Nanobody design against the ATP-cone domain of Coxiella burnetii NrdR

The target is the ATP-cone domain of the transcriptional repressor NrdR from Coxiella burnetii. The site is largely helical, with hydrophobic and aromatic side chains bordered by lysines and arginines.

Target sequence: PRIIKRDGRRSAFDEEKLRAGLLKALEKRPISTEQIETAVQRIIHKLRARGECEVSSQWLGELVMDELRALDEVAYVRFASVYRSFQDINA

Starting nanobody (VHH, 124 residues): QVQLVESGGGLVQAGGSLTLSCVASGRAFSSLAMGWFRQAPGKEREFVAAIFWIFDPTNYADSVKGRFTISRDDAKNTVYLQMNSLKPEETAVYYCAAAGPDGRGIGVEDMAYWGQGTQVTVSS

Here is the predicted structure of the unmutated complex.
Amino acid sequence: PRIIKRDGRRSAFDEEKLRAGLLKALEKRPISTEQIETAVQRIIHKLRARGECEVSSQWLGELVMDELRALDEVAYVRFASVYRSFQDINA
Amino acid sequence: QVQLVESGGGLVQAGGSLTLSCVASGRAFSSLAMGWFRQAPGKEREFVAAIFWIFDPTNYADSVKGRFTISRDDAKNTVYLQMNSLKPEETAVYYCAAAGPDGRGIGVEDMAYWGQGTQVTVSS
Repeated sequence: PRIIKRDGRRSAFDEEKLRAGLLKALEKRPISTEQIETAVQRIIHKLRARGECEVSSQWLGELVMDELRALDEVAYVRFASVYRSFQDINA
Repeated sequence: QVQLVESGGGLVQAGGSLTLSCVASGRAFSSLAMGWFRQAPGKEREFVAAIFWIFDPTNYADSVKGRFTISRDDAKNTVYLQMNSLKPEETAVYYCAAAGPDGRGIGVEDMAYWGQGTQVTVSS
């Protein structure tokens, strides 16, 4: 599916980019690569189950945050804090 | 260790364009955000632009919106800053930066990793 960003731009979903980013968010946390891969597969499954050709980046970001919260609260808080710096798209 | 190497700076006439590149090496991927900052002589380092690691949302200083574009190429571990319609007051050393593990925003204080900088000079 394609990702519709808040400013209207579109990009293709990239599984490897998602995986790399979760690794970055969970660096130095006690989370195995197997746990991270399982989270990646759950996100992909939910994307496919939704059945839409386009999804919002906001919806996908919430999905990523849900998985991070389930894995590690510290990583979740950091991710959410930094991500909020990008939510205000100026006109 | 995280190392950031900028390139692409130089001399350009007002109204011209430059593309800056920042290649990240080592453990640069501990960062949720990367960005560009600049420091003119006698002034404090100021925010220019930042990009988030996933889905590439961006944020720009008001002074550069519509003229500068930040982007990234994850395969090359590189972040770019396309600068168009350059003004003489944008003459500065431009720094690539990456957020630290404890950084909670995209300000100077949130960046743990810095490049050595690349000089951009915009002549009138």

All structures and binding effects described here are computed, and none has been measured. Residues are numbered sequentially along each chain, not by an antibody scheme. Each step makes substitutions in the parent, the best nanobody so far, and is compared with it.

1. Trp53→Tyr/Phe55→Val/Asp56→Gln is predicted to impair binding severely. In the parent, these CDR2 residues reach the target in different ways: Trp53 lies against Gly21 and Phe79, Phe55 touches Leu60, and Asp56 forms a salt bridge with Lys17. The variant has no reliable pose. Reduced hydrophobic bulk and the lost charge are both plausible causes, and the starting design stays the parent.

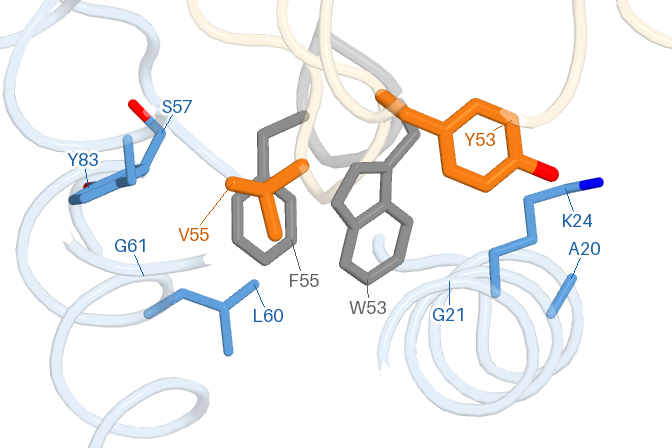
Phe55→Val and Trp53→Tyr near target Gly21, Lys24 and Leu60, with old side chains in gray, new ones in orange and target residues in blue. Throughout, dashed lines are the polar contacts of just the one model drawn; some don't hold up in repeat predictions, and the text doesn't count them.

2. Ser30→Asn/Ile106→Val ranks about level with the parent. Asn30 in CDR1 rests against target Lys24, which serine only grazed. Val106 in CDR3 keeps isoleucine's contacts with target Ser85 and Phe86, suggesting that a slightly smaller branched side chain can serve there. Neither substitution is kept.

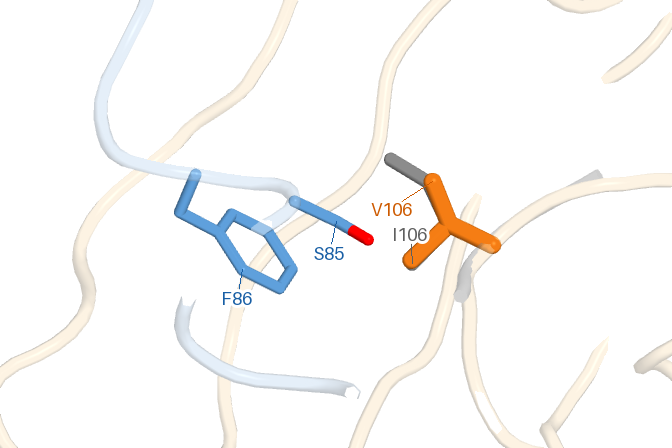
Ile106→Val beside target Ser85 and Phe86.

3. With Phe52→Met/Trp53→Phe/Asp102→Asn, the modelled interface improves. Met52 retains the old ring's contacts with target Phe79, Val82, Tyr83 and Phe86. Phe53 leaves target Phe79 and lies along Lys17, Ala20 and Gly21, while binder Ile54 also reaches Gly21. Position 102 in CDR3 makes no lasting contact before or after. A flexible methionine and a smaller ring may seat CDR2 better, though their effects cannot be separated. All three substitutions carry forward.

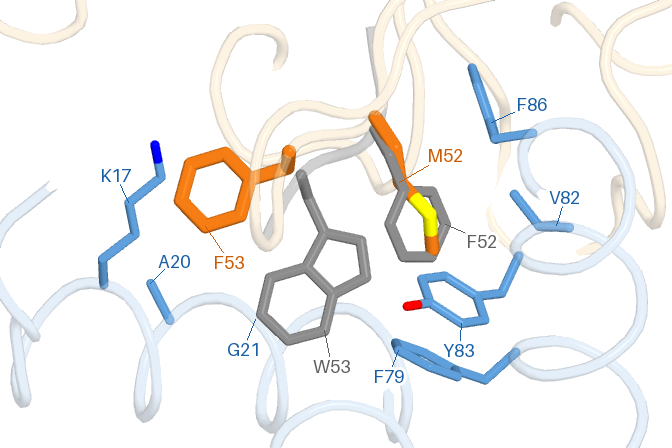
Phe52→Met and Trp53→Phe with target Lys17, Ala20, Gly21, Phe79, Val82, Tyr83 and Phe86.

4. Leu32→Glu/Ile54→Met is predicted to boost binding. In CDR1, Leu32 touched target Lys24, Ala25, Arg78, Phe79 and Val82, and glutamate trades that packing for a salt bridge with Arg78. Met54 keeps isoleucine's contacts with target Gly21 and Phe79 and extends to Leu18 and Val64. Charge pairing and a longer reach into the hydrophobic patch could each contribute. Both substitutions enter the parent.

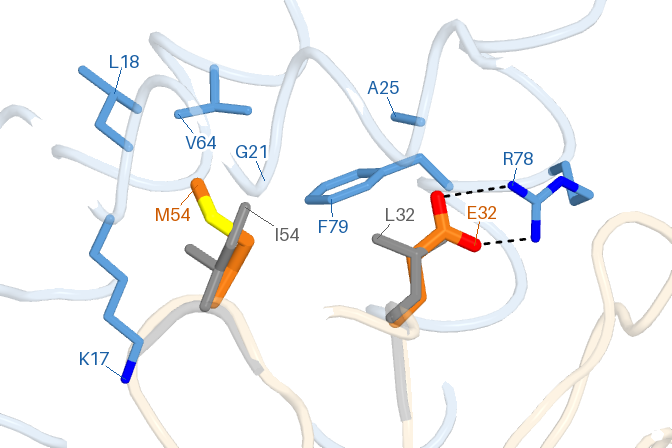
Leu32→Glu and Ile54→Met with target Leu18, Gly21, Val64, Arg78 and Phe79.

5. Phe29→Leu/Phe55→Leu ranks better. Phe29 had no lasting target contact, whereas the backbone of Leu29 hydrogen-bonds to target Lys24. Leu55 keeps target Leu60, gives up Ser57, Gly61 and Val64, and gains Tyr83. Neighbouring binder residues also make new contacts: Ser30 hydrogen-bonds to Glu27, Met54 reaches Leu22 and Pro57 meets Tyr83. The benefit may therefore come from both loops settling differently. This variant becomes the parent.

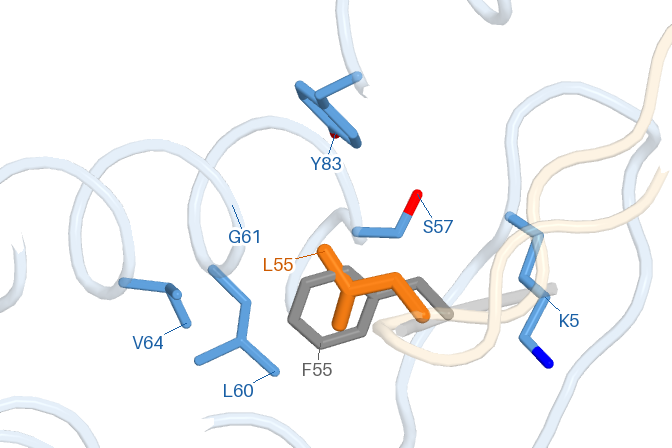
Phe55→Leu among target Ser57, Leu60, Gly61, Val64 and Tyr83.

6. Leu29→Phe/Ser30→Thr is inferior by the score. The hydrogen bonds from position 29 to target Lys24 and from position 30 to target Glu27 both disappear, and Thr30 only brushes Lys24. Binder Phe53 and Met54 also lose Lys24 and Leu22, respectively, which suggests that changes in CDR1 affect how CDR2 sits. The parent is retained.

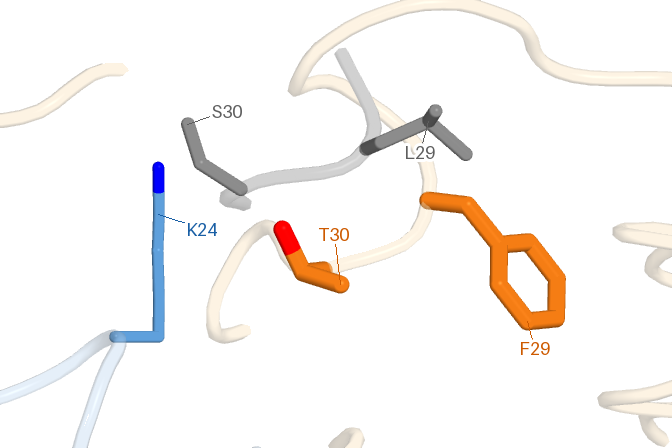
Ser30→Thr and Leu29→Phe near target Lys24, with the old binder laid onto the new pose.

7. Under Met52→Leu/Gly105→Tyr, the modelled interface deteriorates sharply. Leu52 keeps target Val82, Tyr83 and Phe86 but loses Phe79. Tyr105 in CDR3 adds bulk yet, like glycine, scarcely meets Val82. Binder Ser30 loses its bond to Glu27, and Met54 loses Leu18. Leucine's shorter reach or the loss of glycine's backbone freedom could be responsible, and both substitutions are dropped.

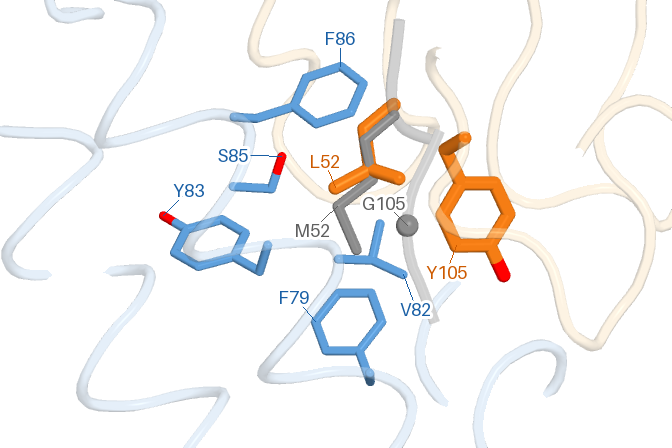
Met52→Leu and Gly105→Tyr near target Phe79, Val82, Tyr83, Ser85 and Phe86.

8. Asn59→Gln leaves predicted binding essentially unchanged. Both amides, at the end of CDR2, hydrogen-bond to the backbone of target Ser85 and rest against Phe86. The position appears to tolerate the extra methylene without gaining from it, so Asn59 stays.

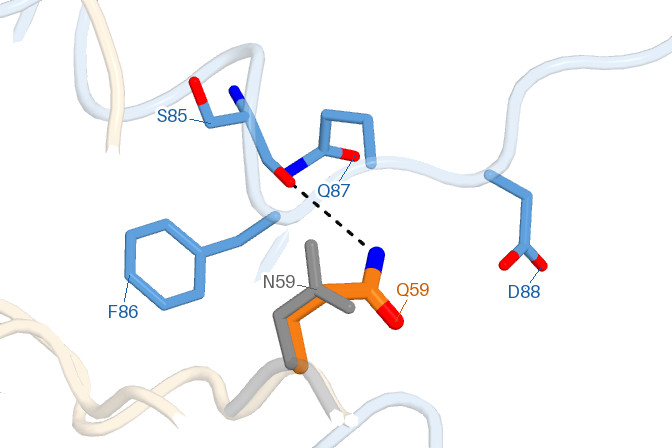
Asn59→Gln beside target Ser85 and Phe86.

9. Phe53→Asn is predicted to diminish binding greatly. The parent's ring covers target Lys17, Ala20, Gly21 and Lys24, while asparagine makes only glancing contacts. Small alanine and glycine residues leave a flat patch of helix between the lysines, which probably needs a broad side chain to cover it. As the only substitution, this one shows the value of Phe53 directly, and the ring is retained.

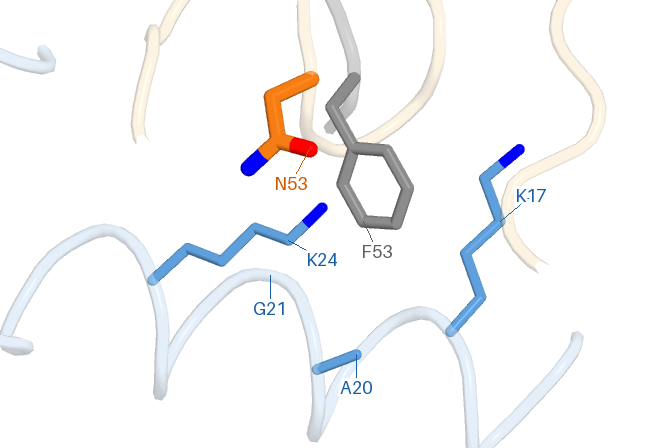
Phe53→Asn against target Lys17, Ala20, Gly21 and Lys24.

10. Phe53→Val/Pro57→Leu ranks worse. Valine only skims target Lys17 and Lys24, so hydrophobicity alone seems not to replace the ring. Leu57 keeps proline's contacts with target Tyr83 and Phe86, though it may alter the loop's shape. Binder Met54 also loses Leu18 and Leu22, and Leu29 loses its bond to Lys24. Neither substitution is adopted.

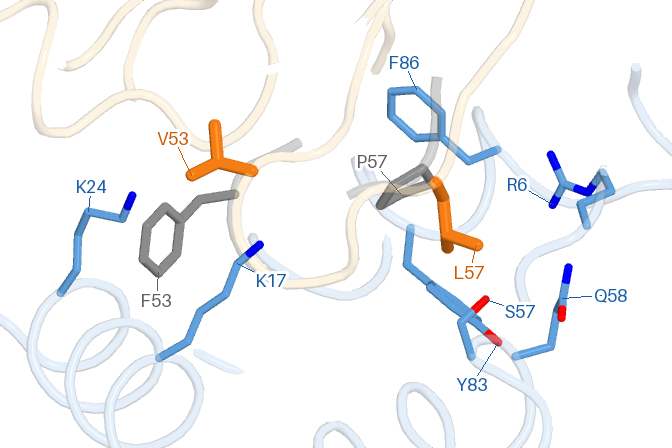
Pro57→Leu and Phe53→Val with target Lys17, Lys24, Tyr83 and Phe86.

11. Ile51→Phe/Gly105→Gln is far inferior by the score. In the parent, Ile51 of CDR2 only grazes target Phe86, and Gly105 grazes Val82 and Ser85. The variant cannot be placed reliably, so contacts do not explain the result. Larger side chains may disturb the nanobody's own packing or loop shape. The parent stands.

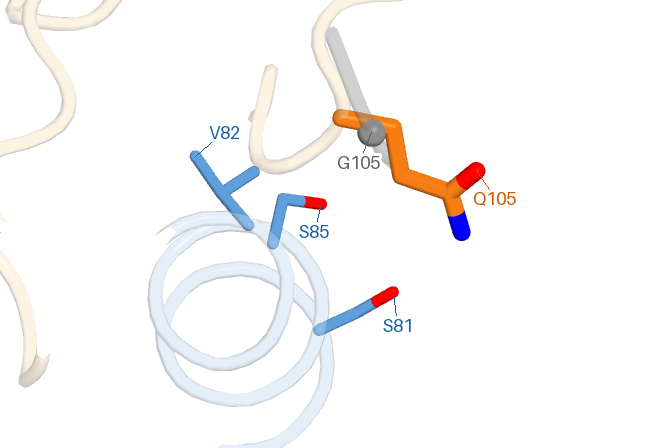
Gly105→Gln near target Ser81, Val82 and Ser85, with the variant laid onto the parent's pose.

12. Ala50→Asn/Pro101→Thr is predicted to impair binding heavily. Asn50 still touches target Phe86, but puts a polar amide where a methyl group met the ring. Thr101 loses the backbone hydrogen bond that proline made to target Arg78, perhaps because CDR3 is less constrained. Either could account for the decline, and both are discarded.

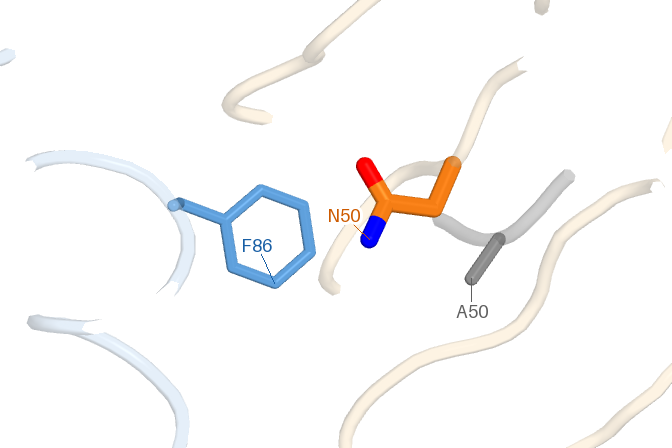
Ala50→Asn beside target Phe86.

13. Ala99→Leu is superior by the score. Alanine at this CDR3 position made no lasting contact, whereas leucine reaches target Val82, apparently filling a hydrophobic gap. Binder Glu32 gains packing against Lys24 and Ala25, and the backbone of Gly103 now hydrogen-bonds to Arg78. The gain belongs to this single substitution, which enters the parent.

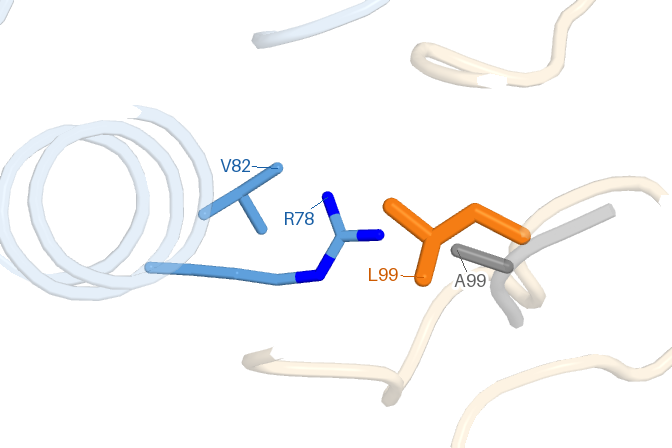
Ala99→Leu near target Arg78 and Val82.

14. Asp56→Leu/Gly100→Phe ranks far worse. In this parent, Asp56 forms salt bridges with target Lys5 and Lys17 and a backbone hydrogen bond to Arg9, while the backbone of Gly100 bonds to target Arg78. The variant yields no dependable pose. Leucine cannot pair with the lysines, and phenylalanine may distort CDR3. Step 1 also removed Asp56 and lost the pose, although neither step isolates it. The parent is unchanged.

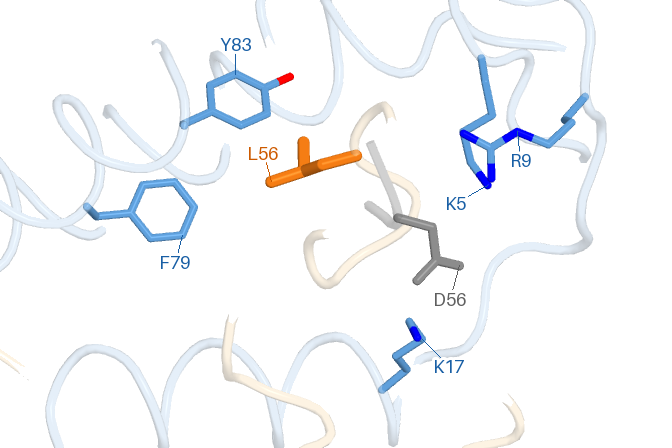
Asp56→Leu near target Lys5, Arg9 and Lys17, with the variant laid onto the parent's pose.

15. Phe53→Tyr/Gly103→Ala makes little difference to predicted binding. Tyr53 covers the same target patch as phenylalanine and adds a backbone hydrogen bond to Lys17. In CDR3, positions 100 and 103 both lose their backbone bonds to target Arg78. Gains and losses may cancel, and the parent is kept. Tyrosine's tolerance here suggests that the other substitutions mattered more in step 1.

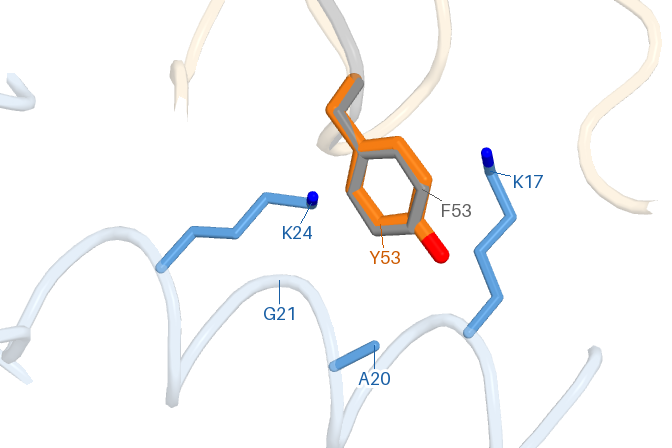
Phe53→Tyr against target Lys17, Ala20, Gly21 and Lys24.

16. With Ser31→Gly/Arg104→Pro, the modelled interface deteriorates markedly. Position 31 in CDR1 loses only a faint contact with target Lys24, and Pro104 keeps arginine's backbone hydrogen bond to target Ser81. Binder Gly103, however, loses its bond to Arg78, and framework Asp74 no longer packs against Lys17. These changes explain the large drop only in part, and altered loop flexibility may contribute. Both substitutions are set aside.

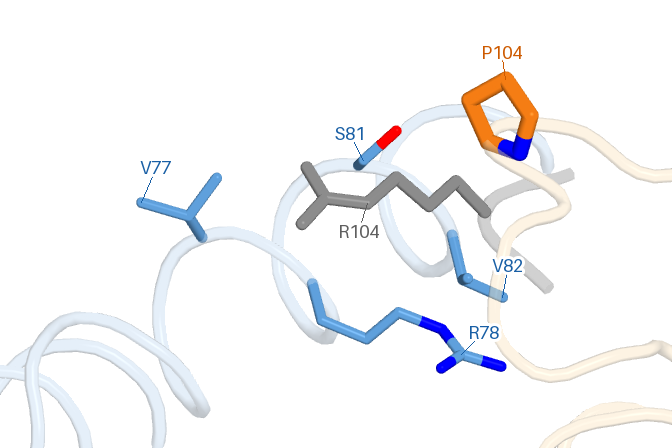
Arg104→Pro near target Arg78, Ser81 and Val82.

17. Phe53→Tyr/Pro57→Gly is predicted to diminish binding. Tyr53 preserves the ring's packing, but Gly57 loses target Tyr83 and hardly reaches Phe86, and binder Met52 loses Val82. Since tyrosine was tolerated in step 15, the loss of proline's surface and rigidity is the likelier cause. The parent is retained.

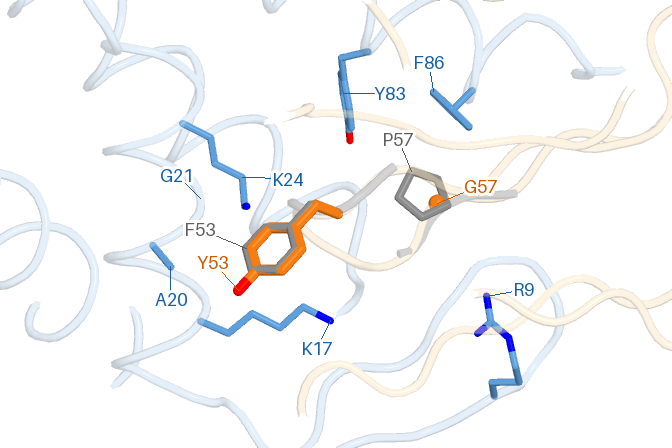
Phe53→Tyr and Pro57→Gly with target Lys17, Ala20, Gly21, Lys24, Tyr83 and Phe86.

The best design overall comes from step 13. It ranks far better than the start, and its interface is predicted with confidence. It carries Phe29→Leu/Leu32→Glu/Phe52→Met/Trp53→Phe/Ile54→Met/Phe55→Leu/Ala99→Leu/Asp102→Asn.

Final sequence: QVQLVESGGGLVQAGGSLTLSCVASGRALSSEAMGWFRQAPGKEREFVAAIMFMLDPTNYADSVKGRFTISRDDAKNTVYLQMNSLKPEETAVYYCAALGPNGRGIGVEDMAYWGQGTQVTVSS

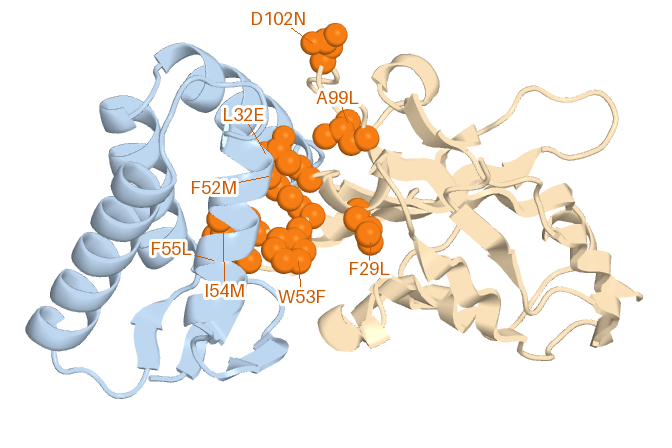
The whole final complex, with the target in pale blue, the binder in pale orange and side chains that differ from the start as orange spheres.

Against this target, the predictions favor an interface led by a hydrophobic CDR2. Binder position 53 calls for an aromatic ring over target Ala20 and Gly21, with phenylalanine or apparently tyrosine serving. Flexible methionines suit position 52, against target Phe79, Val82, Tyr83 and Phe86, and position 54, against Leu18, Leu22 and Val64. Leu55 and Pro57 cover target Tyr83, and Leu99 adds packing on Val82.

At the basic rim, the predictions favor acidic side chains: binder Glu32 for target Arg78, and Asp56 for Lys5 and Lys17. They also favor a CDR1 with Leu29 and Ser30 bonding to target Lys24 and Glu27, an amide at position 59, and a CDR3 whose backbone reaches Arg78 and Ser81. The clearest thing to avoid is a small side chain at position 53. On weaker evidence from combined substitutions, the predictions also disfavor removing the charge at 56, replacing Pro57 or Pro101, introducing proline at 104, and enlarging Ala50, Ile51, Gly100 or Gly105.